A binder for WtpC, the ATP-binding protein of a molybdate/tungstate importer, faces a mixed surface. At this site, aromatic rings and methionines lie among charged side chains and exposed loop backbone. The problem is to cover the greasy parts while leaving the polar groups either a partner or access to water.

Target sequence: MADVTLDAVRKDYHDTTALNGVSLTVSDGEILGVLGPSGCGKTTTLRTVAGFETPTDGAVRFDGEDVTNVPPENRNVGLVFQEYALFDNMTVAENVAFGLKMRGVGKRERRNRAEELLEMLDIGEMGDRDPTTLSGGQQQRVGLARALAIEPNVLLLDEPMTGLDAQLKARLRTEIGALLAELDVTGLYVTHDQEEAMVMCDRVAVLNEGRVEQVGTPREIYESPANEFVSEFVALDAPDLPFVSW

Starting minibinder, 68 residues: RKMTKKEIERMAKEYTEWKGIKNPEQIKKAIDRVVERVKEKYGGDVSNAEVDDVLEIAKEVVEEVKNE

Structure prediction before any mutation:
Amino acid sequence: MADVTLDAVRKDYHDTTALNGVSLTVSDGEILGVLGPSGCGKTTTLRTVAGFETPTDGAVRFDGEDVTNVPPENRNVGLVFQEYALFDNMTVAENVAFGLKMRGVGKRERRNRAEELLEMLDIGEMGDRDPTTLSGGQQQRVGLARALAIEPNVLLLDEPMTGLDAQLKARLRTEIGALLAELDVTGLYVTHDQEEAMVMCDRVAVLNEGRVEQVGTPREIYESPANEFVSEFVALDAPDLPFVSW
Amino acid sequence: RKMTKKEIERMAKEYTEWKGIKNPEQIKKAIDRVVERVKEKYGGDVSNAEVDDVLEIAKEVVEEVKNE
């Protein structure tokens, strides 16, 4: 996959500034979590990397190449967005292959790729299934397979576990986190759930009012907050986090 | 299995955005036009729509909207 860089990214909407000089780097094979309060710029950051938003100022780079004005179709980004649920009128394999279909990949080739990914994700027997018959966890694995099918430069995850019950979330955090690490995925993981970010991500960026307050490992953010905002933010959800295994 | 109108609108929206159209008015125009043409192709009942037809129509509509 690719290194991803945001360089002093600003995004204005009419009379509001959603991003006010955001600089972030996601290294190849790294998952960077993005945390912050509602309206802090999390979703805008992710959409700007995807090419759905064009920054007002600054640049986005993949492997040092400026992609700031490149449309989404030419960025080769994998999307795991809550709003991009599976299509109920397609089989599981057809859902996984959909991005390849949009890119003009032939039926045999895209089916073979879909079956390979389903096998890798331990749902290989499910390719011909109706997605409505799958468990929530199985549907999540299909959504991940769909994002990976295009062999993306970066995986963009926007609140991917929202709407799942707590027991399922806890299991999927471990399973999906291990899988992303095994596949050496480069990713940007947007969530409002601190435990998700601290467990699944290599580093975390804490955003506030369109600015980066701190970037660091989960341990650094929790144990050595850079300022009062970060200290208070992590204190709001101070459960026992499993930092020992990091 | 048949596509619902909501699924057609979603597919049209996703394709339109993927092609780089960002203006909300243009996105809405593209979605509405895709739905209308699917409806015409299927005799007023979009519930019989197939994915390949919707994608083909979306490709045509996006090119038109870009030139407007």

All structures and outcomes here come from computation, and none from experiment. Each variant is made from the best design so far, called the parent, and compared with it. Edits always refer to the binder.

## Variant 1: M3N/E7K/V51M

Binder M3, in a loop, rests on target N89. E7 in helix 1 sits near the target's similarly charged D88, and V51 in helix 3 touches its M90. What does M3N/E7K/V51M do?

Prediction: It ranks far worse. No reliable complex emerges, so there are no new contacts to read and no single edit to blame.

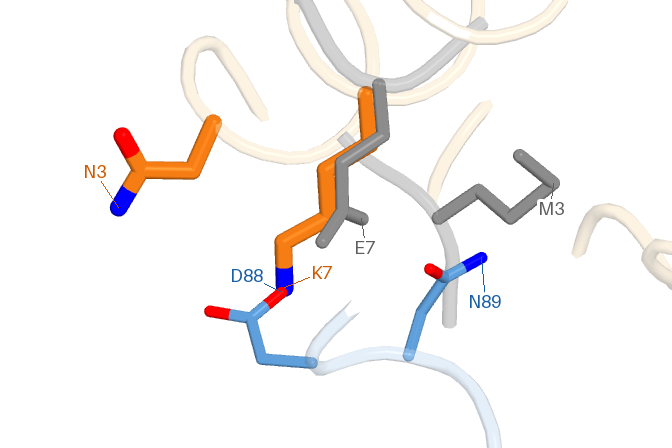
E7K and M3N near target D88 and N89, with old side chains gray, new ones orange and target residues blue. Throughout, dashed lines are the polar contacts of just the one model drawn; the discussion ignores those that don't recur across predictions.

## Variant 2: R10E

In helix 1, binder R10 lies against target Y84, A85 and F87 and hydrogen-bonds to the A85 backbone, close to the target's positive R146. What if R10E reverses its charge?

Prediction: The variant ranks far worse, and E10 holds no lasting contact. A likely reason is that glutamate cannot donate a hydrogen bond to a backbone carbonyl.

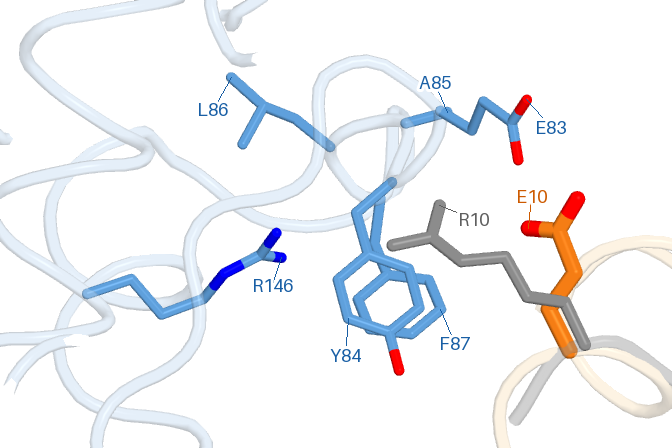
R10E beside target Y84, A85, F87 and R146.

## Variant 3: R1G/R10Q/W18Y

Binder R1 touches target N89, R10 bonds to the target's A85 backbone, and W18 in helix 1 meets its P72, E73, M102 and R103. How does R1G/R10Q/W18Y fare?

Prediction: It ranks better and becomes the parent. G1 lets go of the target, while Y18 retains E73 and R103, including a backbone-to-backbone hydrogen bond with E73. Q10 preserves arginine's packing and hydrogen bond without placing a positive charge near target R146. That may help, though these edits cannot be credited separately.

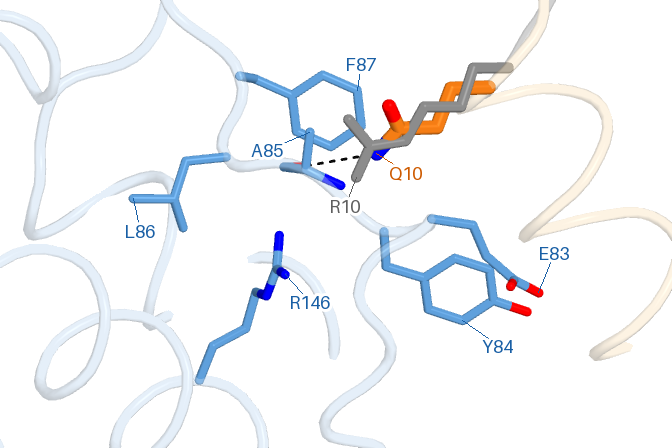
R10Q with target Y84, A85, F87 and R146.

## Variant 4: Q10V/G20L/D52Y

Binder Q10 bonds to target A85, loop residue G20 grazes target P71 and P72, and D52 in helix 3 forms a salt bridge with target K101. What comes of Q10V/G20L/D52Y?

Prediction: This ranks far worse, with no dependable placement on the target. The loss of polar pairings or of glycine's flexibility could be responsible.

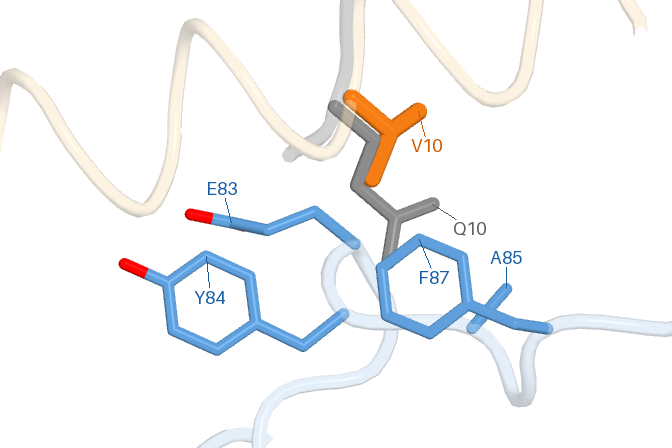
Q10V laid onto the parent's pose, near target Y84, A85 and F87.

## Variant 5: E17Q

In the parent, E17 of helix 1 touches target F52, hydrogen-bonds to target Y84 and forms a salt bridge with target R47. What happens when E17Q removes the charge?

Prediction: The ranking is about the same, and the parent stays. Q17 keeps the F52 and Y84 contacts, suggesting that the salt bridge is dispensable. Elsewhere, binder Y18 gains target M102 and binder K2 loses a backbone hydrogen bond to target N89.

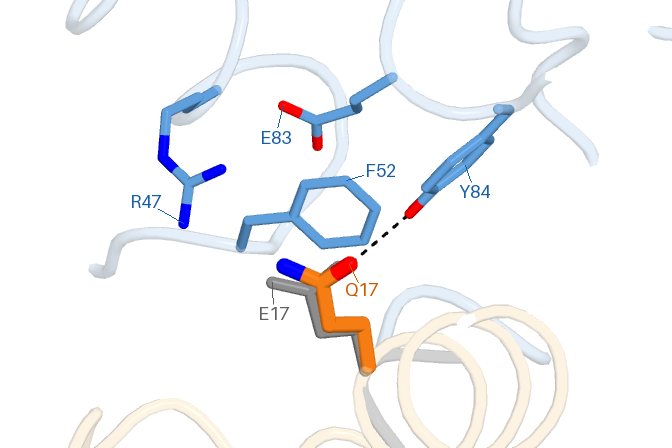
E17Q among target R47, F52 and Y84.

## Variant 6: I31V

Binder I31, in helix 2, has no persistent contact with the target. Does trimming it with I31V matter?

Prediction: It ranks about level and is not kept. V31 also stays off the target, which probably explains the tolerance, although the bond from binder K2 to target N89 again disappears.

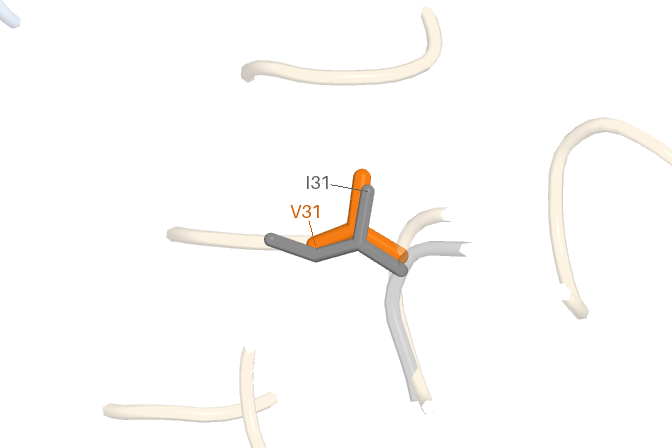
I31V, with no target residue near enough to draw.

## Variant 7: E14I

Binder E14, in helix 1, leans on target Y84. How does the hydrophobic swap E14I compare?

Prediction: It ranks far worse. I14 touches target Y84 and adds M102, but binder Q10 loses Y84 and binder M3 loses target N89. The branched side chain may disturb how its neighbours sit.

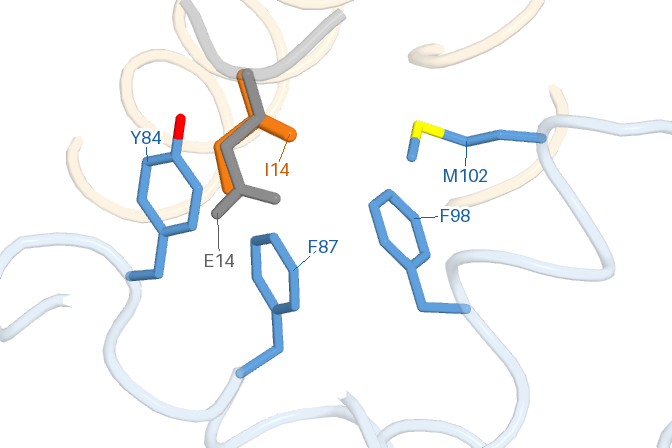
E14I facing target Y84, F87, F98 and M102.

## Variant 8: E17D/K22E

Binder E17 engages target R47, F52 and Y84. In the loop after helix 1, K22 touches target F52 and hydrogen-bonds to target T54. Where does E17D/K22E land?

Prediction: The pair ranks better and is carried forward. D17 gives up the salt bridge but holds F52 and Y84. E22 keeps lysine's contacts, adds a hydrogen bond to the T54 backbone and lies against target E53 despite their shared charge. A carboxylate can accept a bond from a backbone NH, a plausible benefit, but neither edit is tested alone.

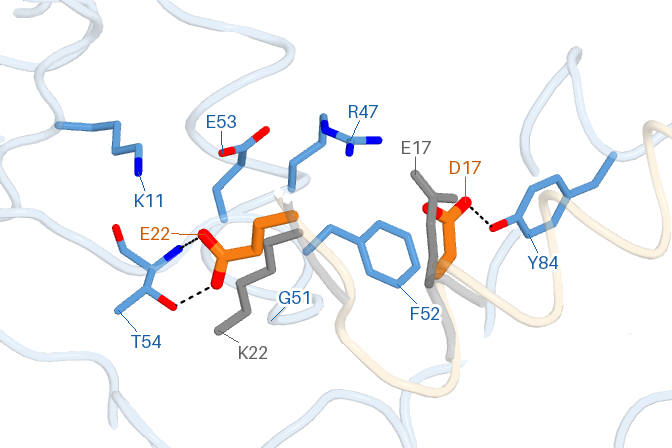
K22E and E17D with target R47, F52, E53, T54 and Y84.

## Variant 9: E7A

Binder E7 now touches target F87 and hydrogen-bonds to the backbone of target D88, near that residue's negative side chain. What is the effect of E7A?

Prediction: It ranks better, giving a new parent. A7 only brushes target F87 and N89. Binder M11, V51 and L55 gain contact with target M90, K101 and F98 respectively, while binder M3 leaves F87. Relief of charge repulsion may let the helices settle closer, and alanine also suits a helix.

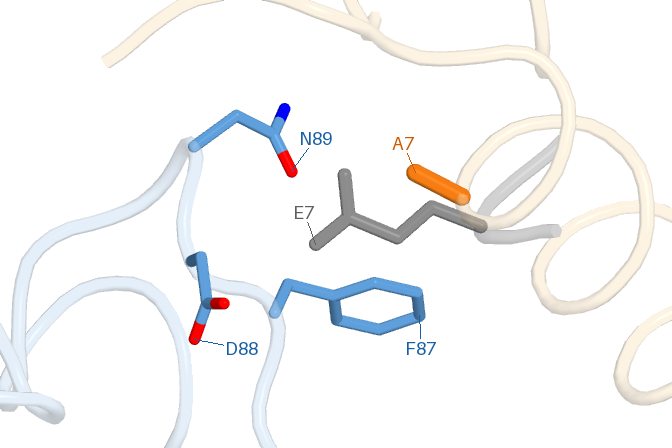
E7A next to target F87, D88 and N89.

## Variant 10: E14F

Binder E14 still rests against target Y84. What if E14F puts an aromatic ring there?

Prediction: The design ranks far worse. F14 reaches target Y84, F87, F98, M102 and R146, yet binder Q10 loses target Y84 and A85, including its backbone hydrogen bond. The ring seems to win its contacts at the expense of a more valuable arrangement.

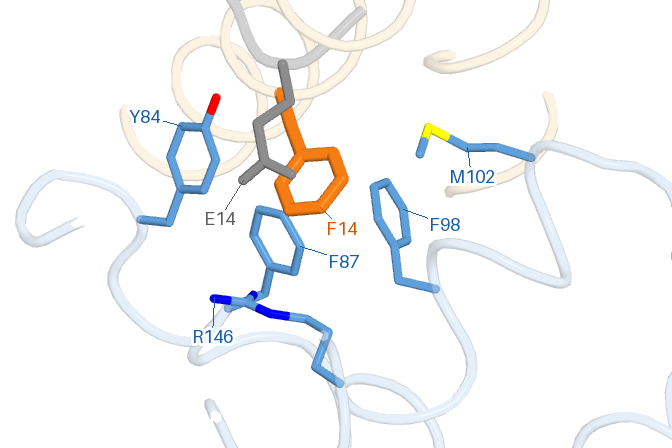
E14F amid target Y84, F87, F98, M102 and R146.

## Variant 11: E14L

Leucine is smaller than phenylalanine and more at home in a helix than isoleucine. How does E14L do in place of the glutamate touching target Y84?

Prediction: It ranks far worse, and its position on the target is uncertain. Taken with E14I and E14F, this suggests that glutamate's polarity matters, although its contacts do not show why.

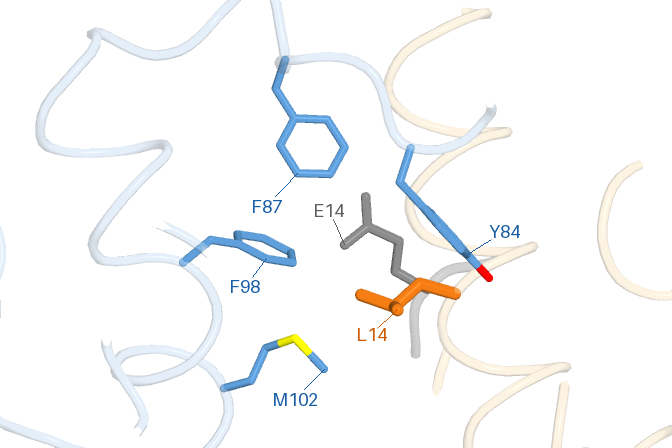
E14L near target Y84, F87, F98 and M102.

## Variant 12: A7E/Q10H/D17I

Binder A7 skims target F87 and N89, while Q10 and D17 hydrogen-bond to target A85 and Y84 respectively. What follows from A7E/Q10H/D17I?

Prediction: The trio ranks far worse and yields no trustworthy complex. It restores the acid near target D88 and changes both hydrogen-bonding side chains, any of which might hurt.

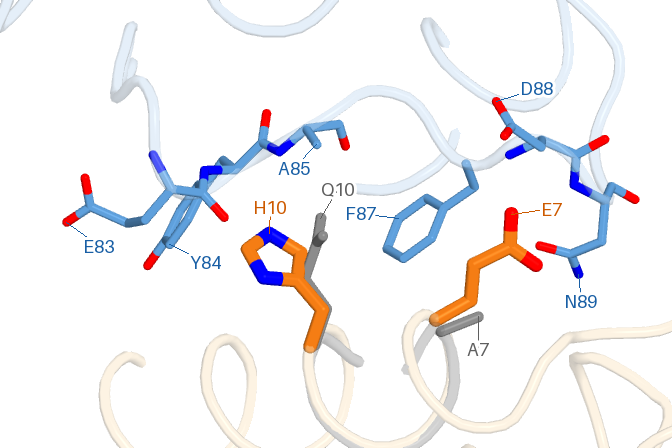
Q10H and A7E laid onto the parent's pose, beside target Y84, A85, F87 and D88.

## Variant 13: M11E/E22I/L55A

Binder M11 in helix 1 nestles against target F87, M90 and F98, and L55 in helix 3 against target F98, K101 and M102. Binder E22 bonds to target T54. How does M11E/E22I/L55A rank?

Prediction: Far worse, with no convincing bound arrangement. Putting a charge into a greasy patch while shrinking leucine is probably costly, though E22I may contribute too.

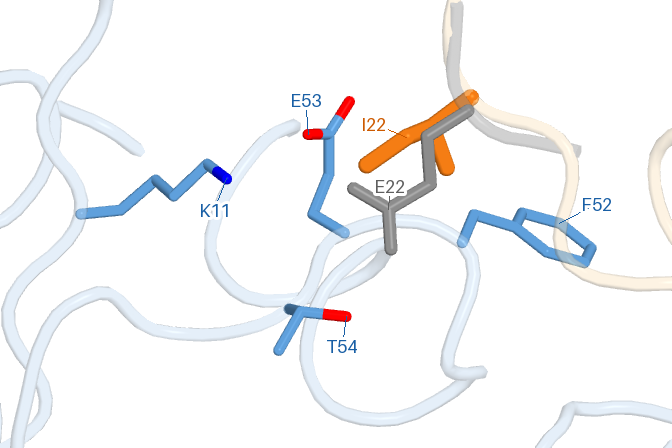
E22I laid onto the parent's pose, by target F52, E53 and T54.

## Variant 14: Q10M/D17I/E22L

Binder Q10, D17 and E22 hydrogen-bond to target A85, Y84 and T54 respectively. What if Q10M/D17I/E22L makes them all hydrophobic?

Prediction: The result ranks far worse. M10 touches target A85, L86 and F87, and I17 touches target F52 and F81, but the hydrogen bonds are gone and L22 disengages. Binder E14 also loses target Y84, and binder Y18 and K19 lose target E73. The polar bonds may be what aligns this whole helix.

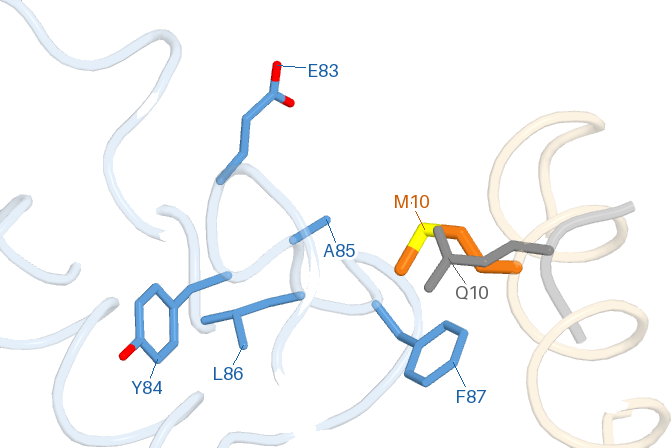
Q10M against target Y84, A85, L86 and F87.

## Variant 15: E14D/D17N/L55F

Binder E14 and D17 both meet target Y84, and L55 sits on target F98, K101 and M102. What do the chemically modest edits E14D/D17N/L55F bring?

Prediction: They rank far worse together, leaving no reliable contacts to inspect. Shorter reach at position 14 or crowding at 55 is conceivable, but the cause is unresolved.

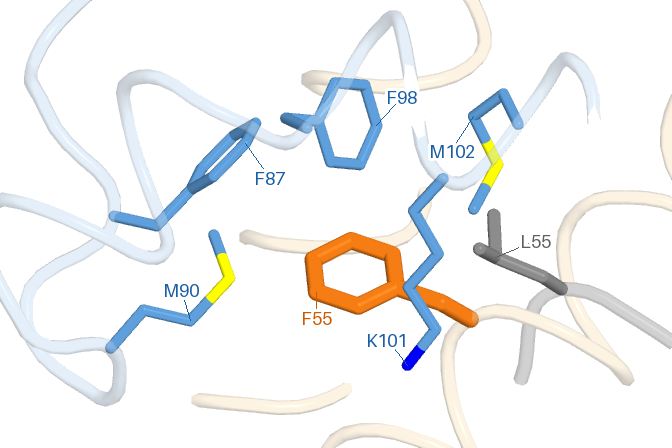
L55F with target F87, M90, F98, K101 and M102.

## Variant 16: M11W/V51Y

Binder M11 covers target F87, M90 and F98, while V51 meets target M90 and K101. How does the site respond to the larger rings of M11W/V51Y?

Prediction: This variant ranks far worse and cannot be placed with confidence. One or both rings may be too bulky for the patch.

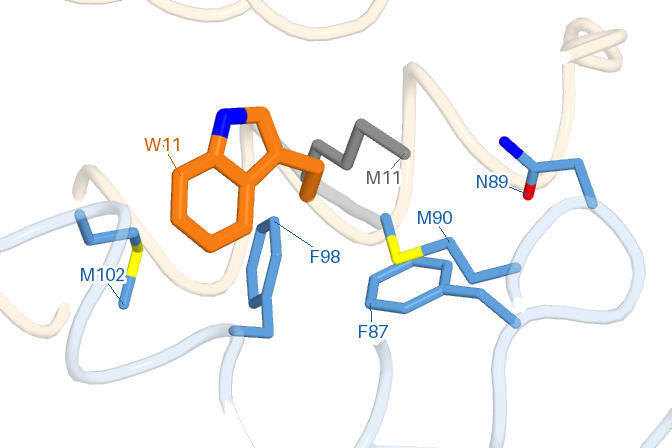
M11W laid onto the parent's pose, among target F87, M90 and F98.

## Variant 17: Q10N

Binder Q10 spans target Y84, A85 and F87 and bonds to the A85 backbone. What happens when Q10N keeps the amide but removes a methylene?

Prediction: It ranks far worse. N10 retains only F87, so the shorter amide apparently cannot reach its backbone partner.

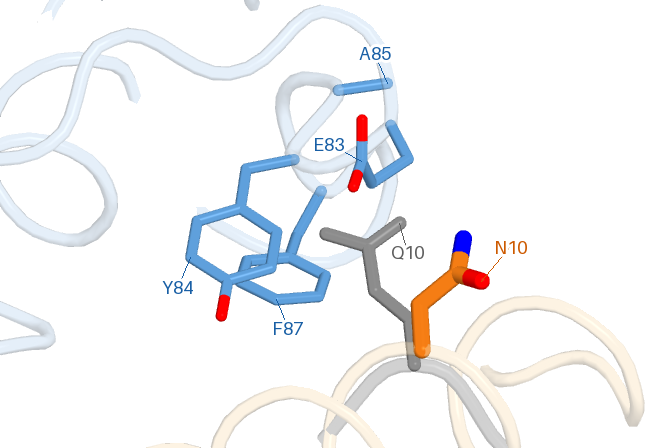
Q10N beside target Y84, A85 and F87.

## Variant 18: K19R/E22D

Binder K19 in helix 1 lies against target E73 in a salt bridge, and E22 engages target F52, E53 and T54. How does K19R/E22D, which preserves both charges, compare?

Prediction: It ranks about the same, so the parent is retained. R19 keeps the salt bridge, while D22 merely grazes F52. The contacts do not explain why losing the T54 bonds costs so little, which cautions against crediting them for the gain in variant 8.

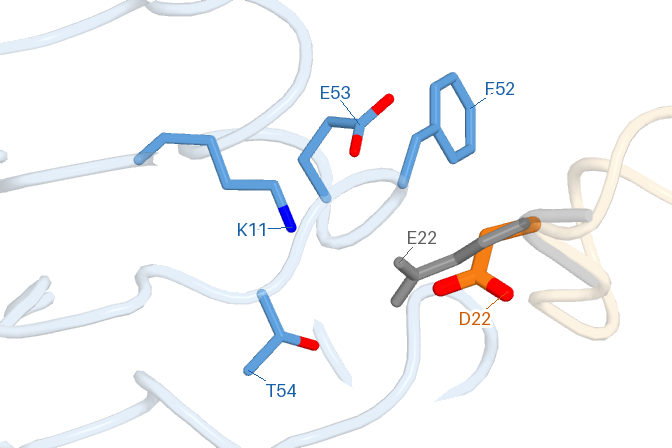
E22D near target K11, F52, E53 and T54.

## What this target wants

The best design comes from variant 9 and carries R1G/E7A/R10Q/E17D/W18Y/K22E. It ranks far better than the start, and its interface is predicted with confidence.

Final sequence: GKMTKKAIEQMAKEYTDYKGIENPEQIKKAIDRVVERVKEKYGGDVSNAEVDDVLEIAKEVVEEVKNE

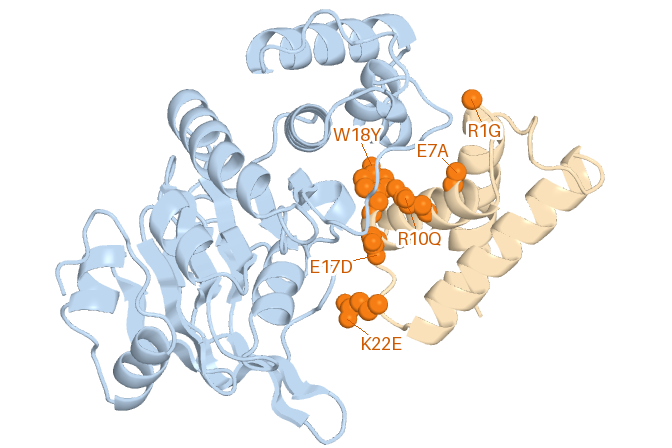
The final complex, with the target pale blue, the binder pale orange and side chains that differ from the start as orange spheres.

The predictions favor a binder whose first helix sets polar side chains precisely along the target's loops. The clearest evidence is at binder positions 10 and 14. Position 10 wants a hydrogen-bond donor long enough to reach the target's A85 backbone, and glutamine serves well. Position 14 favors glutamate beside target Y84. Nearby, alanine at binder position 7 is preferred to an acid facing target D88.

Binder M11, V51 and L55 cover the target's greasy patch of F87, M90, F98 and M102. Moderately sized hydrophobic side chains appear to suit them, though they are only changed in combinations. Around the edge, binder Y18 and K19 hold target E73, and binder D52 pairs with target K101. Binder position 17 tolerates glutamate, glutamine or aspartate, each bonding to target Y84, while the bonds from binder E22 to target T54 seem less essential.

The modelled results argue against shortening or acidifying position 10, making position 14 hydrophobic, and loading the greasy patch with charge or large rings. Extra hydrophobic contact looks like a poor trade when it displaces the binder's hydrogen bonds.